User: The target is GrdX, a protein from Bacillota, and the binder is a nanobody.

Target: MKYLIVTNNPAVAEKNDNMLFVEGSAEETLIKVRDLVHEGYELISHPLAASLRMMFSPFRSVILGKKSTKVDSFSAEIIEDSIIKYKRHMDFRKRDTANAEDYKMIDLILLEAALAEQPVTW

Starting nanobody: ELQLVESGGGLVQAGGSLTVSCAASGRTSSIVLMGWSRQAPGKERELVAVIVRGGRTWYADTVKGRFTISRDNAKNTLYLQMNSLKPEDTAMYYCAAILASRWNPEYWGQGTQVTVSG

Backbone model:
């Protein structure tokens, strides 16, 4: 097994054994991803999945790859930019907690689609 | 590549109805989610409705009960049926799609204008 899922979404956590659950906000989940990238993990999926206004979702799931001894500069640039974009978008808006169950399922569907695009190697 | 082309916009009286369409071509088998967003003059683009693979839908509170999103998979066409239209619904309506991919690339059409006069 060669990936790690970082998620605050209980529906994702229930279906995936190789995951790191973040008890917190979508922003705290992105920050955890950033810390792991700086520890040597590479990004496999984009931290800001498609922007059909999913930035208002309280849930976020991100796929990380192998940990190496050197920081992947591409991954670091993407996650740092993603956090800046996320904070900018949320400065003038509120998270949509009223539709939380829909957002849990949409996040899970997007994660499962991203995993299915990976080669079946592990 | 995926291409999205909206159509069906126009001028409609308040209280009226209108259906806008979005024809998808190219990599349509990879689509996991489609939706409609709208942008009124001087405002940010806002999400209106979403349909995911499998048929589950979501609607913004401002349109819930008045708008219906649907998809004809055989024609690769997304629809938004808009009933009980209000002047506040006046906007450019954009079709969007997300592909099945770890990068989840999103594609947008060029939009179709809906104007509700009252």
């Amino acid at each position: 097994m060669k990936y790690l899922i970082v998620t605050n979404n209980p529906a994702v956590a229930e279906k995936n054994d190789n995951m790191l659950f973040v008890e917190g906000s979508a922003e705290e989940t992105l920050i955890k991803v950033r810390d792991l990238v700086h520890e040597g993990y590479e990004l496999i999926s984009h931290p800001l999945a498609a922007s059909l206004r999913m930035m208002f979702s309280p849930f976020r799931s991100v796929i990380l790859g192998k940990k190496s001894t050197k920081v992947d500069s591409f991954s670091a640039e993407i996650i740092e930019d993603s956090i800046i974009k996320y904070k900018r978008h949320m400065d003038f808006r509120k998270r949509d907690t009223a539709n939380a169950e829909d957002y849990k399922m949409i996040d899970l569907i997007l994660l499962e689609a991203a995993l299915a695009e990976q080669p079946v190697t592990w | 590549e995926l291409q999205l082309v909206e159509s069906g916009g126009g001028l409609v009286q308040a209280g009226g109805s209108l259906t806008v369409s979005c024809a998808a071509s190219g990599r349509t088998s990879s689509i996991v989610l489609m939706g409609w967003s709208r942008q009124a003059p001087g405002k940010e683009r806002e999400l209106v409705a979403v349909i995911v693979r499998g048929g589950r839908t979501w609607y913004a509170d401002t349109v819930k009960g008045r708008f219906t999103i649907s998809r004809d998979n055989a024609k690769n066409t997304l629809y938004l049926q808009m009933n009980s239209l209000k002047p506040e619904d006046t906007a450019m309506y954009y079709c969007a799609a997300i592909l099945a991919s770890r990068w989840n690339p999103e594609y947008w059409g060029q939009g179709t204008q809906v104007t509700v006069s009252g």

What is the site like?

Expert: It combines the target's loop around I44 to M55, a helical face from D102 to L115, and the tail ending at W122. All structures and binding outcomes here are computed, not measured. Numbering runs sequentially along each chain, without an antibody scheme.

User: True or false: N104→M/E106→V in CDR3 would boost affinity.

Expert: False; predicted affinity stays level, so the start remains the best design so far. Methionine lies against target A49, A50, L110 and A114, where asparagine made little contact, but valine gives up glutamate's hydrogen bonds to target S51. The effects may cancel.

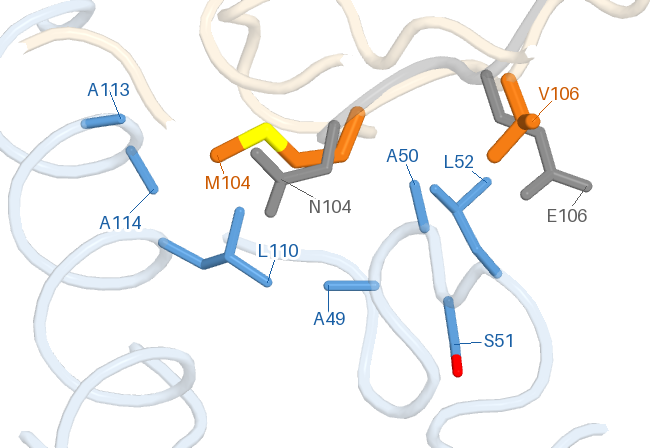
N104→M/E106→V near target A49, S51 and L110, with old side chains gray, new ones orange and target residues blue. In every panel, a dashed line is a polar contact in that particular model; the discussion ignores those that don't recur across predictions.

User: Say whether L33→V in CDR1 raises binding.

Expert: It doesn't; predicted binding is flat. The shorter side chain touches target L110 instead of L52, apparently an even trade of hydrophobic contacts.

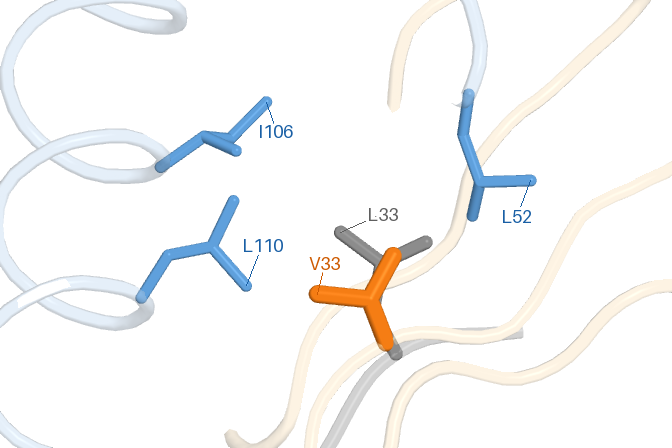
L33→V with target L52, I106 and L110.

User: Where does E106→L stand against the best design so far?

Expert: Behind it in predicted binding. Leucine cannot make glutamate's side-chain hydrogen bonds to target S51, and the candidate has no reliable placement. Valine was tolerated here alongside binder M104, so those bonds may not be the whole explanation.

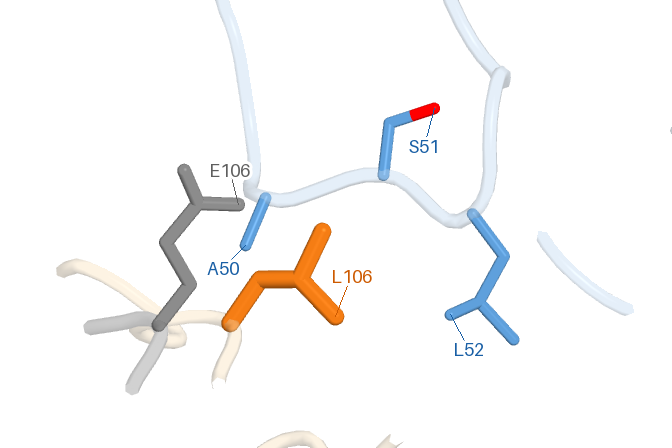
E106→L with target A50, S51 and L52.

User: True or false: R56→F in CDR2 would boost affinity.

Expert: True, predicted affinity rises, and the swap is kept. Arginine rested on target M105 alone, while phenylalanine also covers D102 and I106. A flat, nonpolar ring probably fits this helix surface better than a flexible, charged chain.

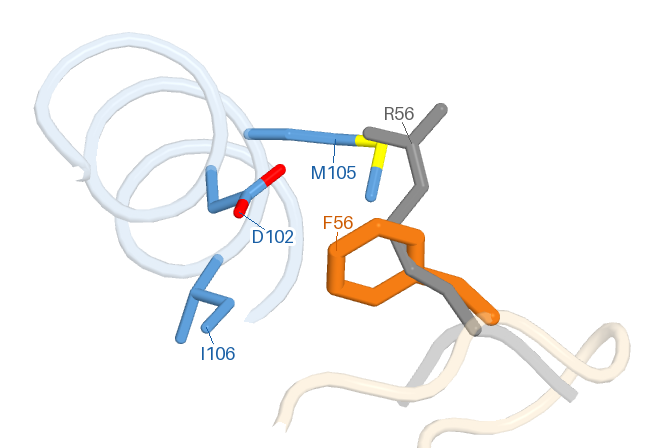
R56→F with target D102, M105 and I106.

User: Say whether W103→F in CDR3 raises binding.

Expert: It doesn't; predicted binding falls sharply. Tryptophan nestles against target L43 through H46 and F74, and hydrogen-bonds to the I44 backbone. Phenylalanine is smaller and lacks that donor, which may be why no dependable pose emerges.

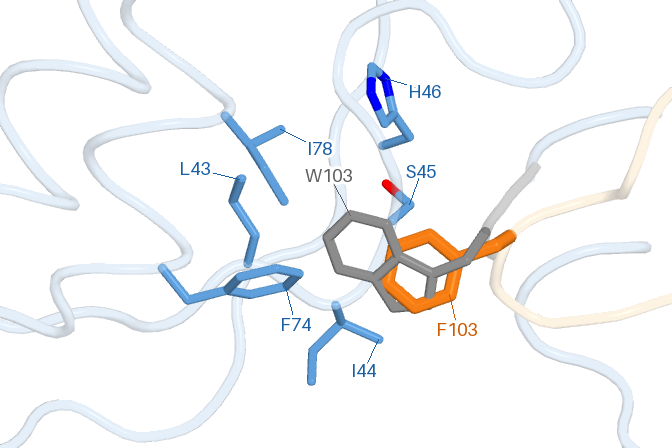
W103→F with target I44, H46 and F74.

User: Where does V32→I in CDR1 stand?

Expert: Behind the best design so far, as modelled. Both residues touch target A113, but binder L33 loses target L110 and binder A100 loses target A113. The added bulk may nudge these neighbours off the helix.

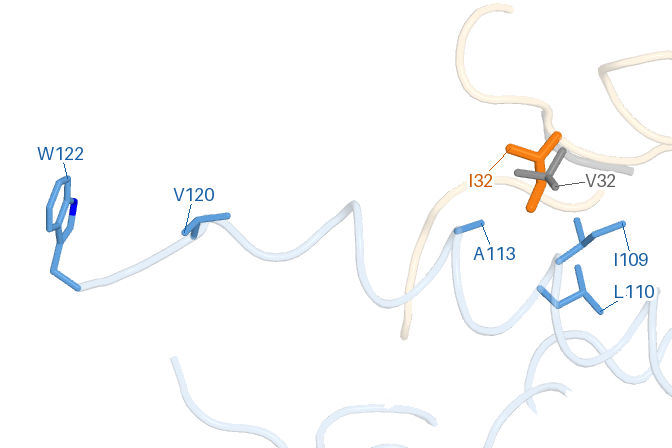
V32→I with target I109, L110 and A113.

User: True or false: W103→Y would boost affinity.

Expert: False; predicted affinity drops steeply, and the binding geometry is uncertain. Tyrosine can donate a hydrogen bond, but probably cannot reproduce tryptophan's shape or its reach to the target's I44 backbone.

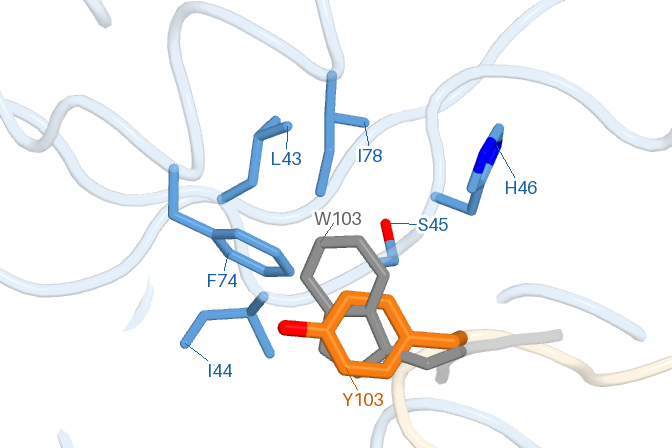
W103→Y with target I44, H46 and F74.

User: Say whether A100→M/E106→L, both in CDR3, raises binding.

Expert: It doesn't; expected binding is far lower. Alanine sat against target A113, and glutamate bonded to the backbone of target S51 and L52. The candidate cannot be placed reliably. E106→L was already unfavourable alone, so methionine's share is unclear.

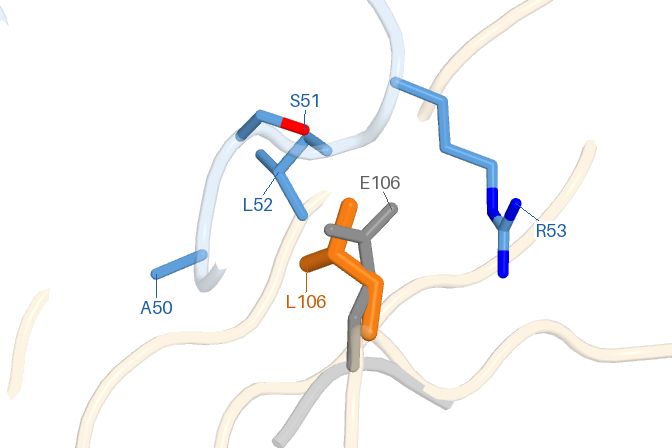
E106→L, laid onto the earlier design's pose, with target S51 and L52.

User: Where does A100→D stand?

Expert: Far behind the best design so far in the predictions. Aspartate only grazes target A113 and Q118 through V120, and binder R102 loses its hydrogen bonds to target Y3 and L115. A charge seems ill suited to alanine's snug, nonpolar spot.

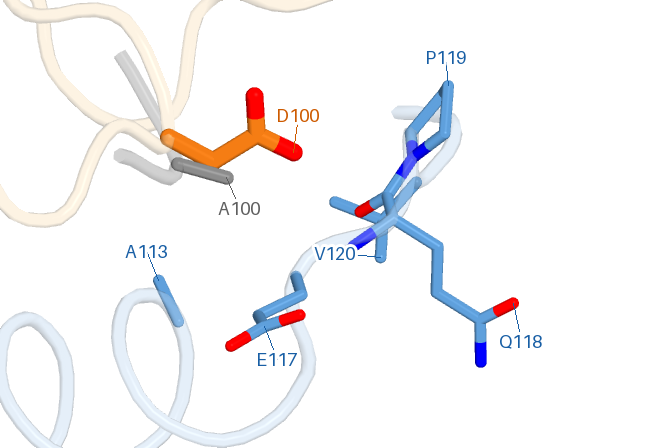
A100→D with target A113, E117 and V120.

User: True or false: W58→Y/I98→K, in CDR2 and CDR3, would boost affinity.

Expert: False; predicted affinity falls a long way, with no trustworthy pose. Tryptophan touched target D102, and isoleucine sat among target A50, L52 and L110. Burying lysine's charge in that hydrophobic patch is a plausible cause, but neither swap is tested alone.

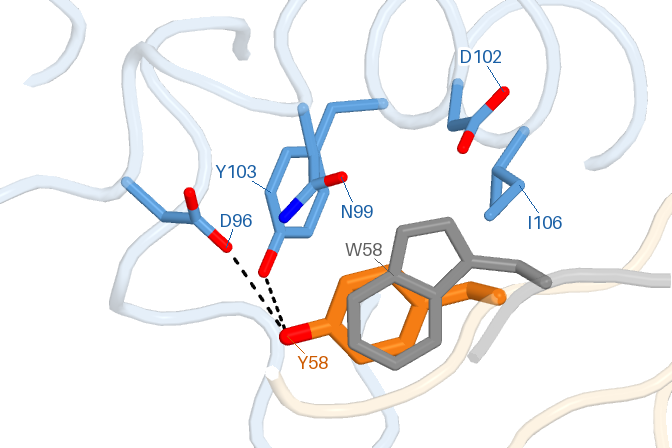
W58→Y with target N99, D102 and Y103.

User: Say whether I31→V/W58→H, in CDR1 and CDR2, raises binding.

Expert: It does in the predictions, and both swaps are kept. Where tryptophan touched only target D102, histidine hydrogen-bonds to it and also meets N99 and Y103. Valine retains the backbone hydrogen bond to target W122 but loses isoleucine's packing there. The contacts point toward histidine, though the gain belongs to the pair.

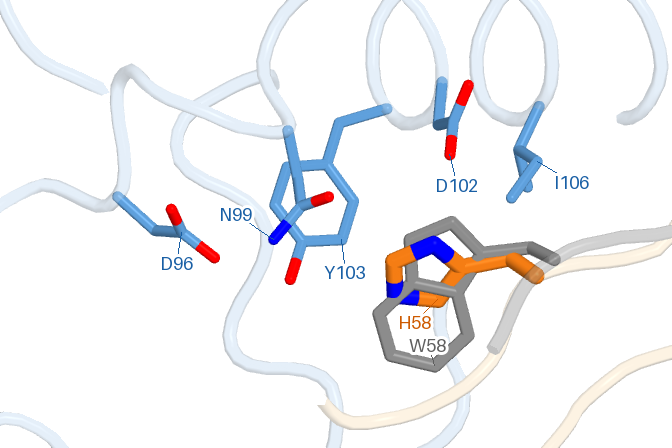
W58→H with target N99, D102 and Y103.

User: Where does H58→N stand?

Expert: Far behind the best design so far in computed binding. Asparagine still hydrogen-bonds to target D102 but loses N99 and Y103. That suggests the ring's packing matters as well as its polarity.

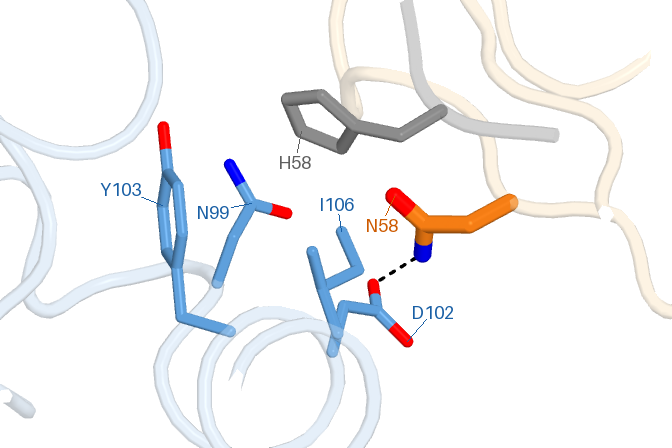
H58→N with target N99, D102 and Y103.

User: True or false: A100→Y would boost affinity.

Expert: False; predicted affinity goes down. Tyrosine keeps alanine's contact with target A113 and reaches E117, but binder I98 comes off target L110. The large ring may disturb how CDR3 seats.

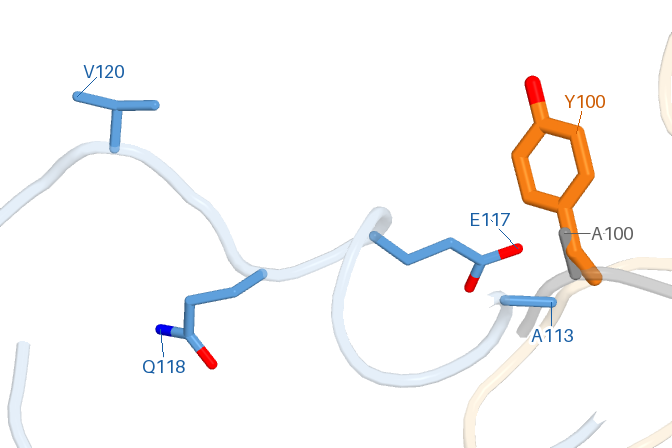
A100→Y with target A113 and E117.

User: Say whether R53→S in the binder's CDR2 raises binding.

Expert: It does, as modelled, and the swap is kept. Arginine touched target V120 and W122, while serine touches only W122. The contacts alone don't explain the gain, though a short side chain may fit more easily beside the tail.

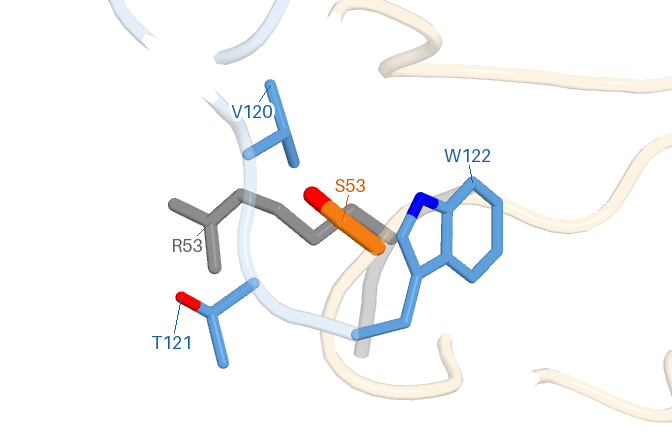
R53→S with target V120, T121 and W122.

User: Where does S53→V stand?

Expert: Level with the best design so far in predicted binding, so serine stays. Both rest on target W122, suggesting that compactness matters more here than polarity.

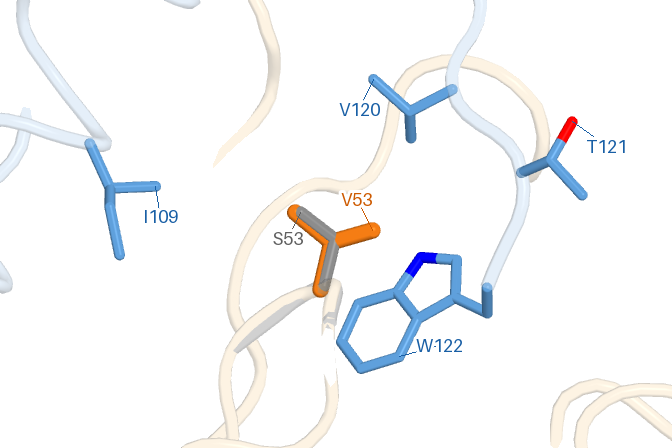
S53→V with target I109, V120 and W122.

User: True or false: R102→P in CDR3 would boost affinity.

Expert: False; computed affinity declines. Proline preserves packing on target I44, S45 and E117 and the backbone bond to H46. It loses arginine's salt bridge to target E117 and hydrogen bonds to Y3, A114 and L115, which likely accounts for the drop.

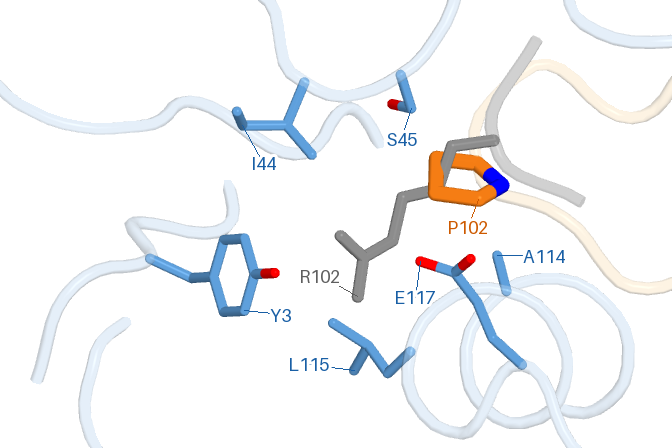
R102→P with target Y3, A114, L115 and E117.

User: Say whether V50→I in CDR2 raises binding.

Expert: It doesn't; predicted binding is flat, and valine stays. Valine leans on target M54, whereas isoleucine only brushes L52 and I106. A new contact between binder W103 and target I78 may compensate.

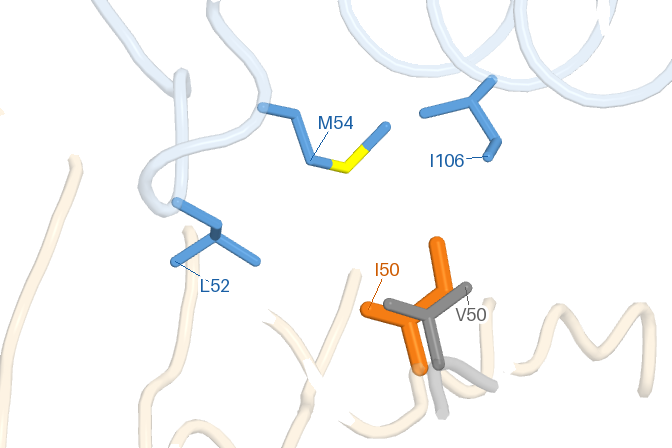
V50→I with target L52, M54 and I106.

User: Where does S53→M stand?

Expert: Behind the best design so far in modelled binding. Methionine adds target I109 and V120 to serine's W122 contact, yet the extra reach doesn't help. As with arginine, a long, flexible chain may crowd the tail.

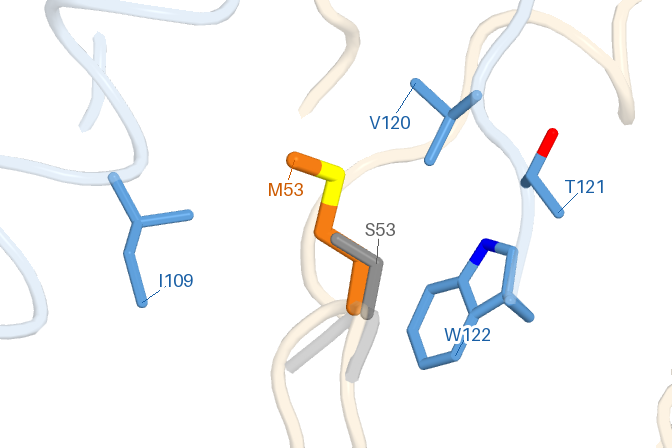
S53→M with target I109, V120 and W122.

User: Which candidate is best overall?

Expert: The one carrying I31→V/R53→S/R56→F/W58→H. It ranks far above the start in predicted binding, with a confidently modelled interface.

Its sequence: ELQLVESGGGLVQAGGSLTVSCAASGRTSSVVLMGWSRQAPGKERELVAVIVSGGFTHYADTVKGRFTISRDNAKNTLYLQMNSLKPEDTAMYYCAAILASRWNPEYWGQGTQVTVSG

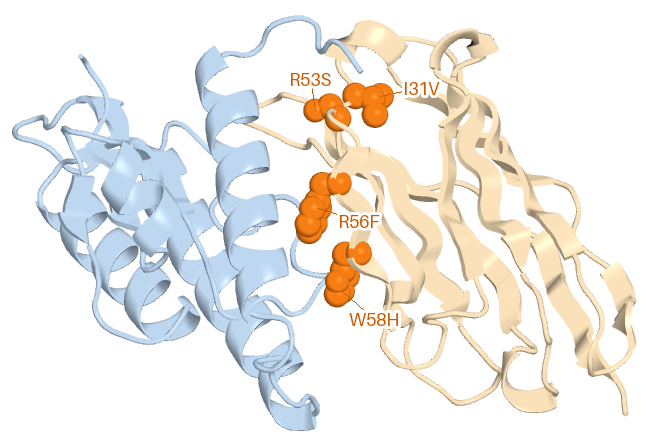
The whole final complex, with the target pale blue, the binder pale orange and side chains that differ from the start as orange spheres.

User: What does this target want from a binder?

Expert: In CDR3, the predictions favour tryptophan at 103 against the target's I44 to H46 stretch and F74, and arginine at 102 for its polar links to target Y3 and E117. Alanine suits position 100, beside target A113. The best design also keeps hydrophobic I98 against target A50, M54 and L110.

In CDR2, they favour phenylalanine at 56 against the target helix, histidine at 58 to pack on and hydrogen-bond to target D102, and a compact serine or valine at 53 beside target W122. In CDR1, valine is preferred to isoleucine at 32, while binder positions 33 and 50 tolerate the conservative swaps tried.

They disfavour smaller aromatics at 103, proline at 102, bulk or negative charge at 100, asparagine at 58, long side chains at 53 and leucine at 106. Lysine at 98 is also suspect, though it appears only in a paired swap.